A protein surface rich in charged side chains is well served by water, and a binder must repay the cost of displacing it. This site on adenylate kinase from Natronomonas pharaonis poses that problem: acidic and basic groups lie among small nonpolar patches, spread across helices, strands and loops.

The target sequence is: MSQPKILLLGAPGAGKGTQSSNIVDEYGVDHITTGDALRANKDMETEHGTPREFMEAGELVPDPVVNEIVQAAIDEADGFVLDGYPRNLSQAEYLSDITDVDVVALLDVGRDELVDRLTGRRMDPETGDIYHTEFNMPDDEEVRERLVQRDDDTEETVNERLDVFDENTQPVIDYYEDEGELVRIDGEASPDEVWDDLQAAIDDAL

The starting design is an 80-residue minibinder: SARERLYKILEFLYSPQETLRAAAKVERGLEKGESLAEALKAVSGKALREVLKAVGRPVDPDDDEAFARAMAALLEEDAR

Folding the sequences together gives this model.
Amino acid sequence: MSQPKILLLGAPGAGKGTQSSNIVDEYGVDHITTGDALRANKDMETEHGTPREFMEAGELVPDPVVNEIVQAAIDEADGFVLDGYPRNLSQAEYLSDITDVDVVALLDVGRDELVDRLTGRRMDPETGDIYHTEFNMPDDEEVRERLVQRDDDTEETVNERLDVFDENTQPVIDYYEDEGELVRIDGEASPDEVWDDLQAAIDDAL
Amino acid sequence: SARERLYKILEFLYSPQETLRAAAKVERGLEKGESLAEALKAVSGKALREVLKAVGRPVDPDDDEAFARAMAALLEEDAR
């Protein structure tokens, strides 16, 4: 029996990383991100060049290159959770041509909650630990004083990033919804509740 | 490892594409035989300088050598 093939969709801050880890732990599938796939295959010859050529030139890796690299990662996997791809309709259509998927899950989080999650997010560069200004701050004042925030996690820039996500990814959501494959998961629930709902959706599709 | 810590910091600071580009620049330097400090000069920028400032290692904005050394020292310390 083959392992599940899962697409995990969600805006920045929706919790995809946490839930991808849960999926890997429960089902033993490969976690495929475009970043990891591009790094693992940076010298792979595609019809349009290698990922390394674009990265070293300081250029964005074009969709045709990303598509071939993702296909290679999928071809080597028995099952997978795909995180961060597809990000636009062209990629979604390519993906439909190269693989079936068992479930497409959207971690559905409202904009106000996403803005709160991103603007309150902090990192300790010495440990890599992630904190949040409203509900997960370190007690140690020395740690508090060294926390960093992304330059683009201000409220204005976060809204701009979410606008870009909506423009590029809403068509992907619509694509899978029109085909009857999309499951919407309440991503505003606690991480454990999100996982319970996500696991149920995956199990129902197997 | 120092590379894993670098990627963790980059992934927090930058978009996925920016992270890949920064990582690729460092990896190219290492493949040419540069030290980590030498390779890190290629990724000097405001966000990483603010990280250094936050951890008590501020460097002159115009001094890429000092940036690279301080960044390499941060990444190579067995601090986690």
């Amino acid at each position: 029996m083959s392992q599940p093939k899962i697409l995990l969709l969600g805006a920045p801050g929706a919790g995809k990383g946490t839930q991808s880890s849960n999926i890997v732990d429960e089902y033993g599938v490969d976690h495929i991100t475009t970043g990891d796939a591009l790094r693992a295959n940076k010298d792979m010859e595609t019809e349009h060049g290698t990922p390394r050529e674009f990265m070293e030139a300081g250029e964005l890796v074009p969709d045709p290159v990303v598509n071939e690299i993702v296909q290679a990662a999928i071809d080597e996997a028995d099952g997978f959770v795909l995180d961060g791809y597809p990000r636009n309709l062209s990629q979604a259509e390519y993906l439909s041509d190269i693989t079936d998927v068992d479930v497409v899950a959207l971690l559905d989080v409202g904009r106000d909650e996403l803005v709160d999650r991103l603007t309150g997010r902090r990192m300790d560069p010495e440990t890599g630990d992630i904190y949040h200004t409203e509900f997960n701050m370190p007690d140690d004042e020395e740690v508090r004083e060294r926390l960093v925030q992304r330059d683009d996690d201000t409220e204005e820039t976060v809204n701009e990033r979410l606008d870009v996500f909506d423009e590029n990814t809403q068509p992907v959501i619509d694509y899978y919804e029109d085909e009857g494959e999309l499951v919407r998961i309440d991503g505003e629930a606690s991480p454990d509740e999100v996982w319970d709902d996500l696991q149920a959706a995956i199990d129902d599709a197997l | 490892s120092a590379r894993e810590r670098l990627y963790k910091i980059l992934e927090f600071l930058y978009s996925p594409q920016e992270t890949l580009r920064a990582a690729a620049k460092v990896e190219r330097g290492l493949e040419k035989g540069e030290s980590l400090a030498e390779a890190l000069k290629a990724v000097s920028g405001k966000a990483l300088r603010e990280v250094l400032k936050a951890v008590g290692r501020p460097v002159d904005p115009d001094d890429d050598e000092a940036f690279a050394r301080a960044m390499a020292a941060l990444l190579e310390e067995d601090a986690r």

At the start, binder helix 1 sets F12 against the target's strand residues R121 to M123 and I130, and its loop from V148 to R150. Helix 2 meets the target's helices around L38 and M55, while helix 4 rests on target P125 and R146.

All structures and effects here are computed, not measured, and come from comparing predicted interfaces. Each round makes one or two replacements in the reference, the best design so far.

## Round 1: D78I

D78I, in binder helix 5, is predicted to be beneficial and gives a new reference. The aspartate has no stable contact with the target, whereas isoleucine lies against target E126. The replacement probably helps by removing a negative charge near that glutamate and offering nonpolar surface to its methylene groups.

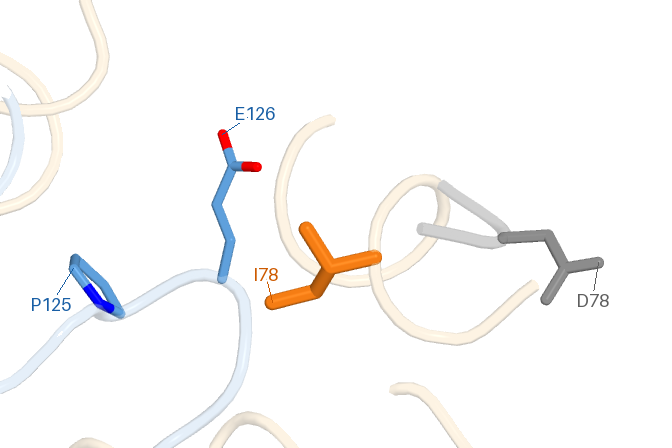
D78I near target P125 and E126, with the old binder laid onto the new pose; the old side chain is gray, the new one orange and target residues blue. Only one of the repeated predictions is pictured each time, with dashes for its possible hydrogen bonds; only those that persist from model to model count as bonds in the text.

## Round 2: E11Q/L36V

With E11Q/L36V, predicted affinity is much lower. Binder E11, in helix 1, forms a salt bridge with target R39 but sits near the like charge of target D36. Glutamine gives up both interactions and only grazes target R150, although binder Y7 gains contact with R39. Binder position 36, in helix 3, has no lasting target contact in either form. The cost may lie in the lost salt bridge or in valine's poorer fit to a helix.

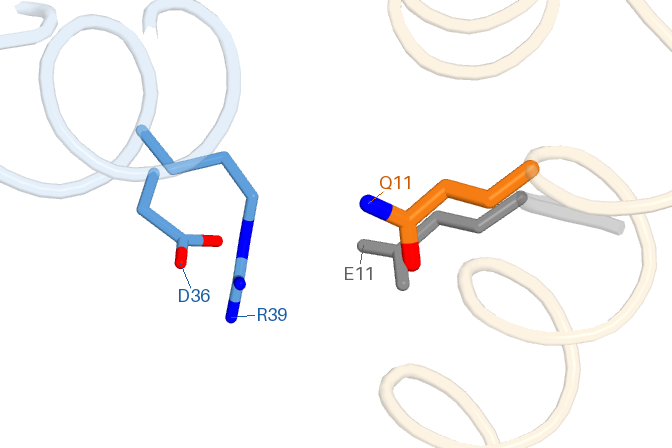
E11Q beside target D36 and R39.

## Round 3: E31W/V55R

E31W/V55R is expected to hurt greatly. In the reference, E31 of helix 2 pairs with target R52, and V55 of helix 4 touches target P125 and R146. The variant cannot be placed reliably. Losing an ion pair and bringing a positive charge toward R146 are both plausible causes.

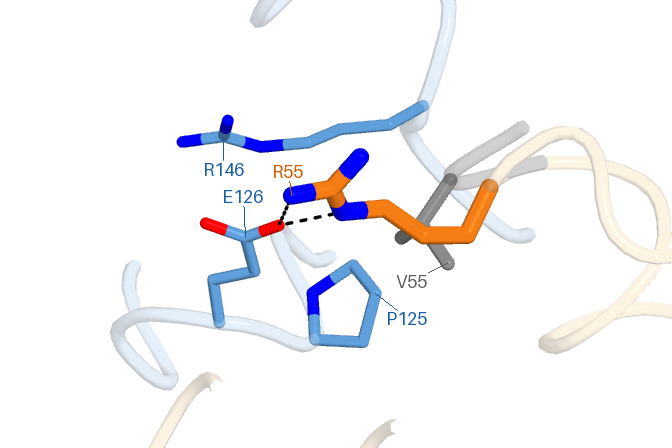
V55R with target P125, E126 and R146.

## Round 4: L13D

L13D makes the design far less likely to bind, by the model. The leucine, at the end of helix 1, only brushes target Q149, R150 and D152, and the aspartate variant has no dependable pose. Such light contacts hardly explain the loss. Charge may be costly to bury here, or leucine may support the binder's own fold.

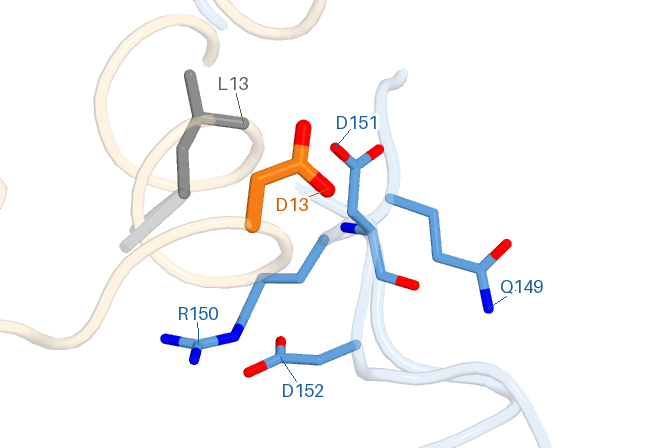
L13D laid onto the earlier design's pose, near target Q149 to D152.

## Round 5: F12Y/L20Y

The pair F12Y/L20Y is predicted to be deleterious. Binder Y12 adds a hydrogen bond to the backbone of target V148 but loses phenylalanine's packing against R121, R122 and Q149. Binder Y14 also loses its backbone hydrogen bond to target R150. In helix 2, Y20 keeps contact with target L38 and adds G35. The hydroxyl at position 12 may displace a well-seated ring, though neither replacement is tested alone.

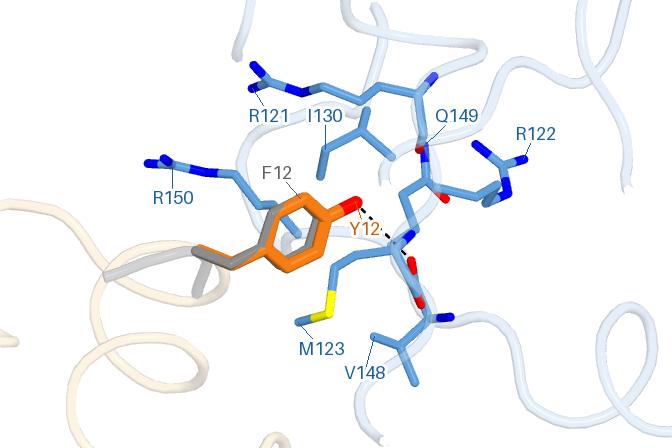
F12Y among target R121 to M123, I130 and V148 to R150.

## Round 6: E11R/L74F

E11R/L74F is expected to help, and both replacements pass into the reference. Binder R11 forms a salt bridge with target D36, where glutamate faced a like charge. Target R39 now pairs with binder E4 and touches binder Y7, which also hydrogen-bonds to D36. In helix 5, F74 reaches target P125 and E126, where leucine made no consistent contact. Better charge matching and added packing may both contribute.

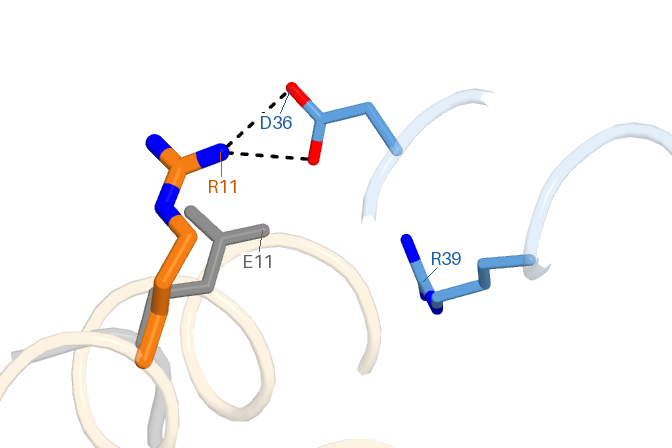
E11R beside target D36 and R39.

## Round 7: Y7D/V51M

Predicted affinity is far lower for Y7D/V51M. Aspartate at binder position 7 loses tyrosine's hydrogen bond to target D36 and scarcely reaches R39. In helix 4, M51 touches target P125 and V148 just as valine does. Binder E4 and E31 lose salt bridges, I9 leaves target M123, and binder R11 lies near the like charge of R39. The contacts suggest a disrupted network around position 7, without excluding a cost from methionine.

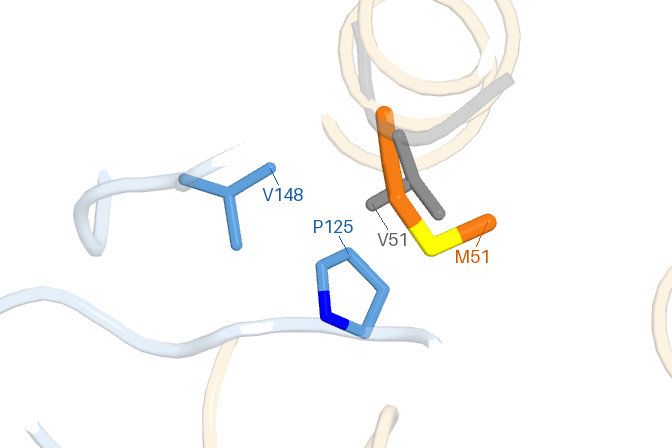
V51M with target P125 and V148.

## Round 8: A54L

A54L, in helix 4, is predicted to be strongly deleterious. Leucine retains alanine's contact with target R146 and adds V148, yet the salt bridge from binder R11 to target D36 disappears. A larger side chain here may wedge the partners apart, so that a local gain costs a contact elsewhere.

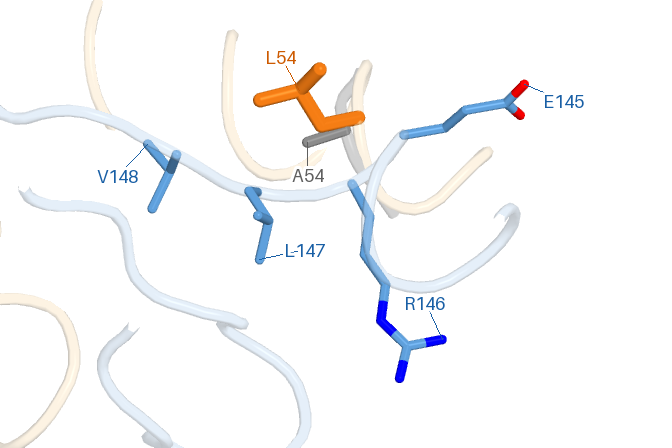
A54L beside target E145 to V148.

## Round 9: L13V/I78Q

By the model, L13V/I78Q is much less likely to bind. Valine, like leucine, only skims target R150, while glutamine gives up isoleucine's packing on target E126. Binder R5, K8 and I9 also lose their contacts along the target stretch from M123 to G128. New hydrogen bonds from binder R11 and Q17 apparently fail to offset this loosening.

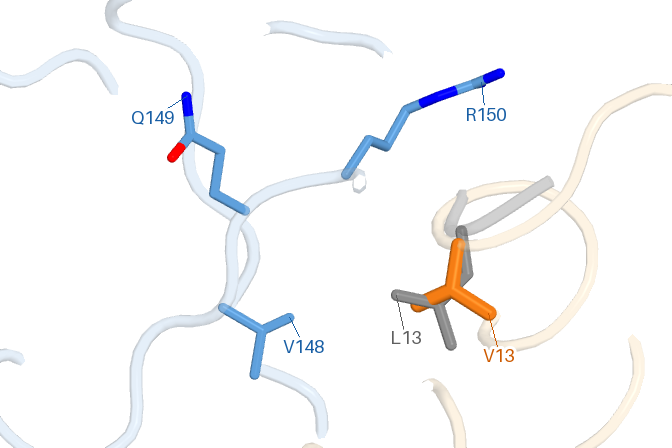
L13V near target V148, Q149 and R150.

## Round 10: K46V/A54Q

Two replacements in helix 4, K46V/A54Q, are expected to hurt badly. Valine loses lysine's faint contact with target D151. Glutamine hydrogen-bonds to the backbone of target E145 and L147 and lies against R146 and V148, while binder K8 leaves target G128. The added bonds do not account for the outcome, but crowding at position 54 would fit both this round and A54L.

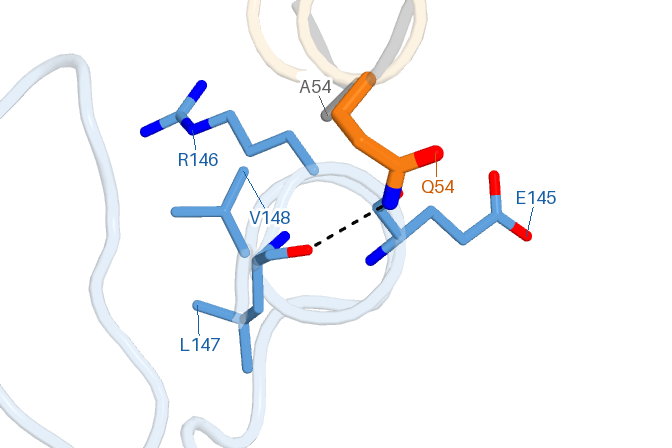
A54Q beside target E145 to V148.

## Round 11: Y14Q/V51Y

Y14Q/V51Y has much lower predicted affinity. In the reference, the backbone of binder loop residue Y14 bonds to target R150, and binder V51 sits against target P125 and V148. No trustworthy pose emerges for the variant. Tyrosine may be too large for valine's place, or the loop may need its aromatic residue.

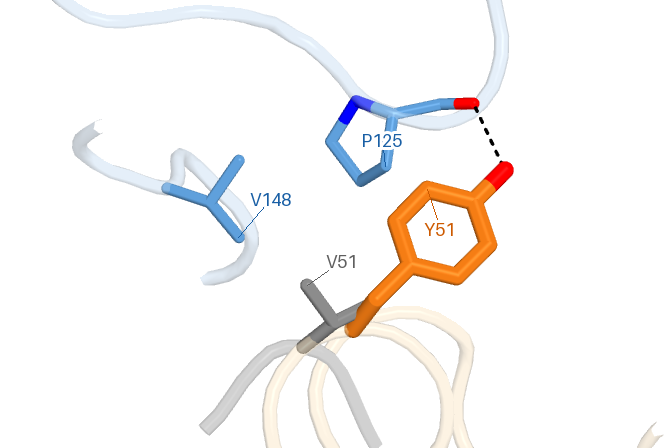
V51Y with target P125 and V148.

## Round 12: L13F/L20F

L13F/L20F is more likely to bind, by the model, and becomes the reference. Binder F13 packs against target V148 and R150, where leucine only grazed R150. Binder F20 keeps target L38, R39 and M55, gives up G35, and adds K42, P51 and V61. Binder Q17 also engages target V61, and binder K46 pairs with target D151, although binder K8 and Y14 lose contacts.

The rings seem to fill space that leucine leaves open, but their separate shares are unknown. The earlier tyrosine at position 20 may have suffered from its hydroxyl or from being paired with F12Y.

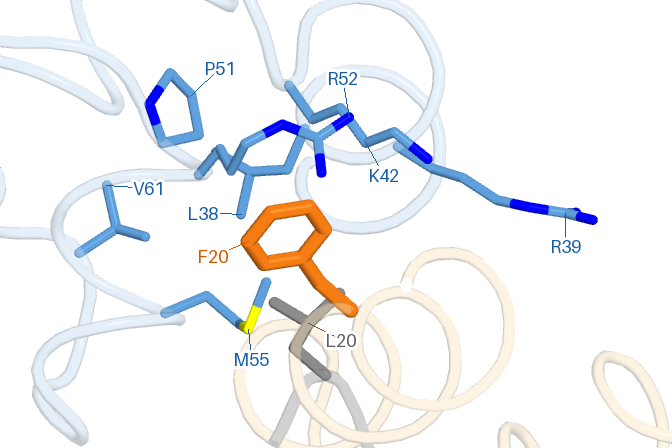
L20F among target L38, R39, K42, P51, R52, M55 and V61.

## Round 13: I9E/P16L

I9E/P16L is predicted to be highly deleterious. Binder I9, in helix 1, rests on target M123, and P16, early in helix 2, lightly touches target T34 and G35. The variant's placement is uncertain. A carboxylate is a poor partner for methionine, and removing proline could alter the turn into helix 2.

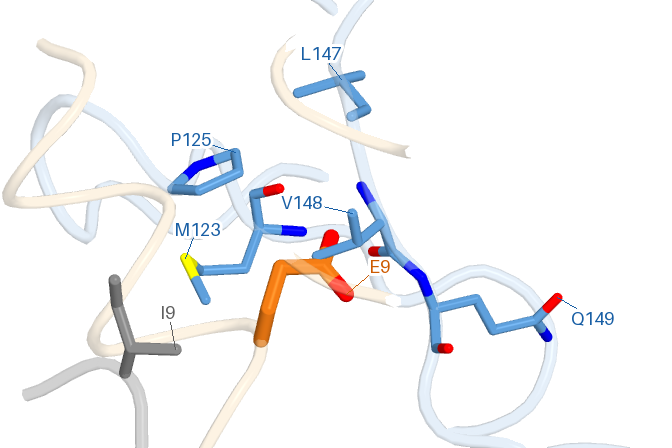
I9E laid onto the earlier design's pose, near target M123, P125 and L147 to Q149.

## Round 14: R21V

Predicted affinity is lower with R21V, in helix 2. Both side chains lie against target M55, so the contacts leave the difference unexplained. Valine's lower helix propensity is one possible cause.

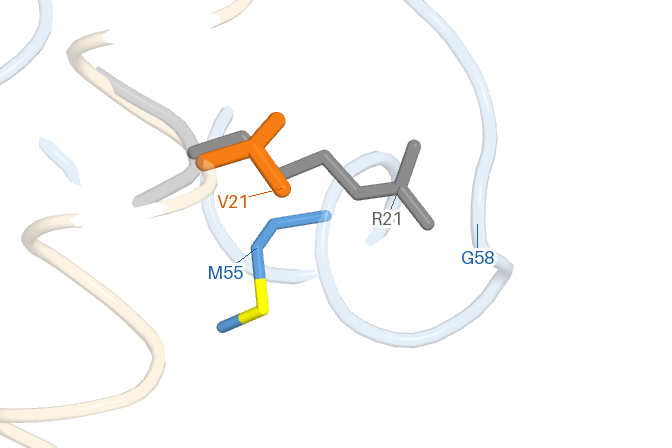
R21V near target M55 and G58.

## Round 15: I9W

I9W is expected to hurt severely. Isoleucine fits against target M123, whereas tryptophan leaves the model without a reliable complex. Nonpolar character alone seems insufficient at this position, where the indole ring is probably too bulky.

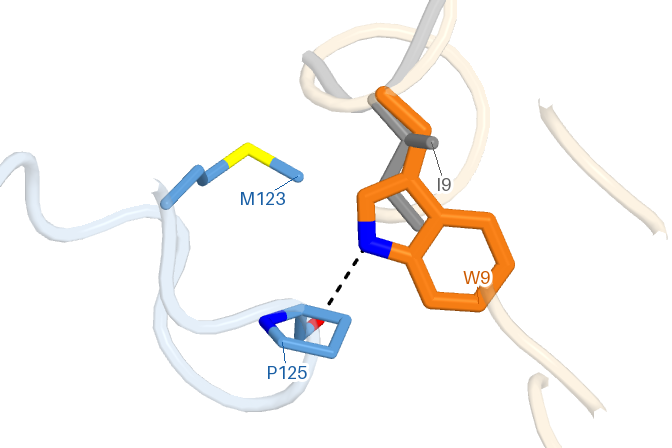
I9W with target M123 and P125.

## Round 16: Q17G/A54Q

The model finds Q17G/A54Q far less likely to bind. Binder Q17, in helix 2, touches target L60 and V61 and hydrogen-bonds to the V61 backbone, while binder A54 meets target R146. The variant has no convincing pose. Glycine removes the side chain and may weaken the helix, and glutamine again enlarges position 54, so either could be responsible.

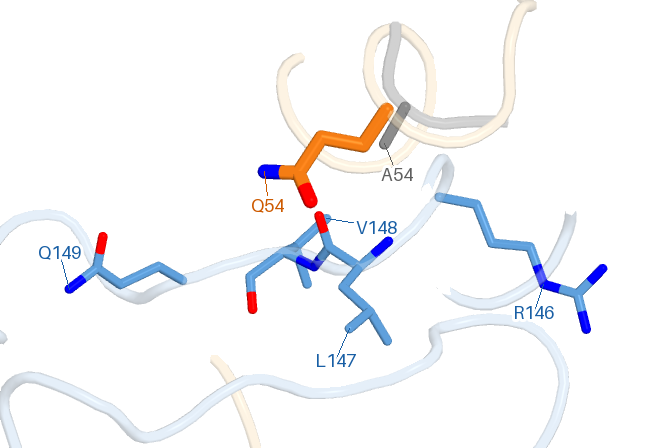
A54Q laid onto the earlier design's pose, beside target R146 to Q149.

## Round 17: F13W/E27D

F13W/E27D is predicted to be strongly deleterious. Tryptophan keeps the contacts with target V148 and R150, adds M123, and bonds to R150 through its backbone. In helix 2, E27 bridges to both target R39 and K42, but the shorter aspartate reaches only K42. The lost ion pair may outweigh the new packing, or the larger ring may itself strain the fit.

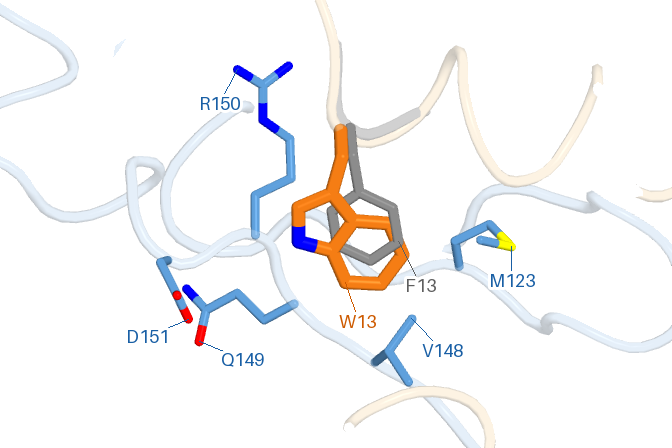
F13W among target M123 and V148 to D151.

## The resulting design

The best design is the reference from round 12, which carries E11R/L13F/L20F/L74F/D78I. Its predicted affinity is much higher than that of the start, and its interface is modelled with confidence.

Its sequence is: SARERLYKILRFFYSPQETFRAAAKVERGLEKGESLAEALKAVSGKALREVLKAVGRPVDPDDDEAFARAMAAFLEEIAR

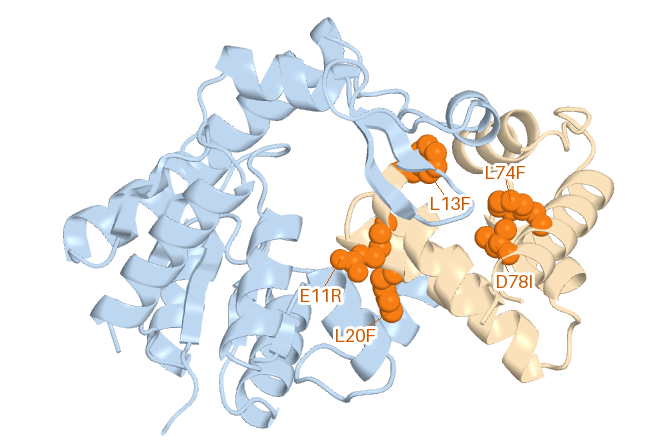
The whole final complex, with the target pale blue, the binder pale orange and side chains that differ from the start as orange spheres.

## What the target asks of a binder

The predictions favor nonpolar anchors on both sides of the site. On one side, binder F12 and F13 cover the target loop around V148 and R150, and binder I9 joins F12 against target M123. On the other, binder F20 sits among target L38, P51, M55 and V61, with binder Q17 bonding to the backbone nearby. Binder F74 and I78 extend the packing around target P125 and E126. Of the retained replacements, only D78I is tested alone.

Around these anchors, the favored polar groups match the target's charges and are long enough to reach them. Binder R11 and Y7 meet target D36, binder E27 and E31 serve target R39, K42 and R52, and binder R28 and K46 pair with target E56 and D151, respectively. Where helix 4 meets target P125 and R146, compact side chains are preferred, most clearly alanine at binder position 54 and, less certainly, valine at 51 and 55.

The predictions disfavor bulk at binder positions 9 and 54, aspartate at 13 and valine at 21. Paired replacements also caution against acids at 7 and 9, tyrosines at 12 and 20, and a shorter acid at 27. An extra contact is worth little here if the rest of the modelled interface loosens to make room for it.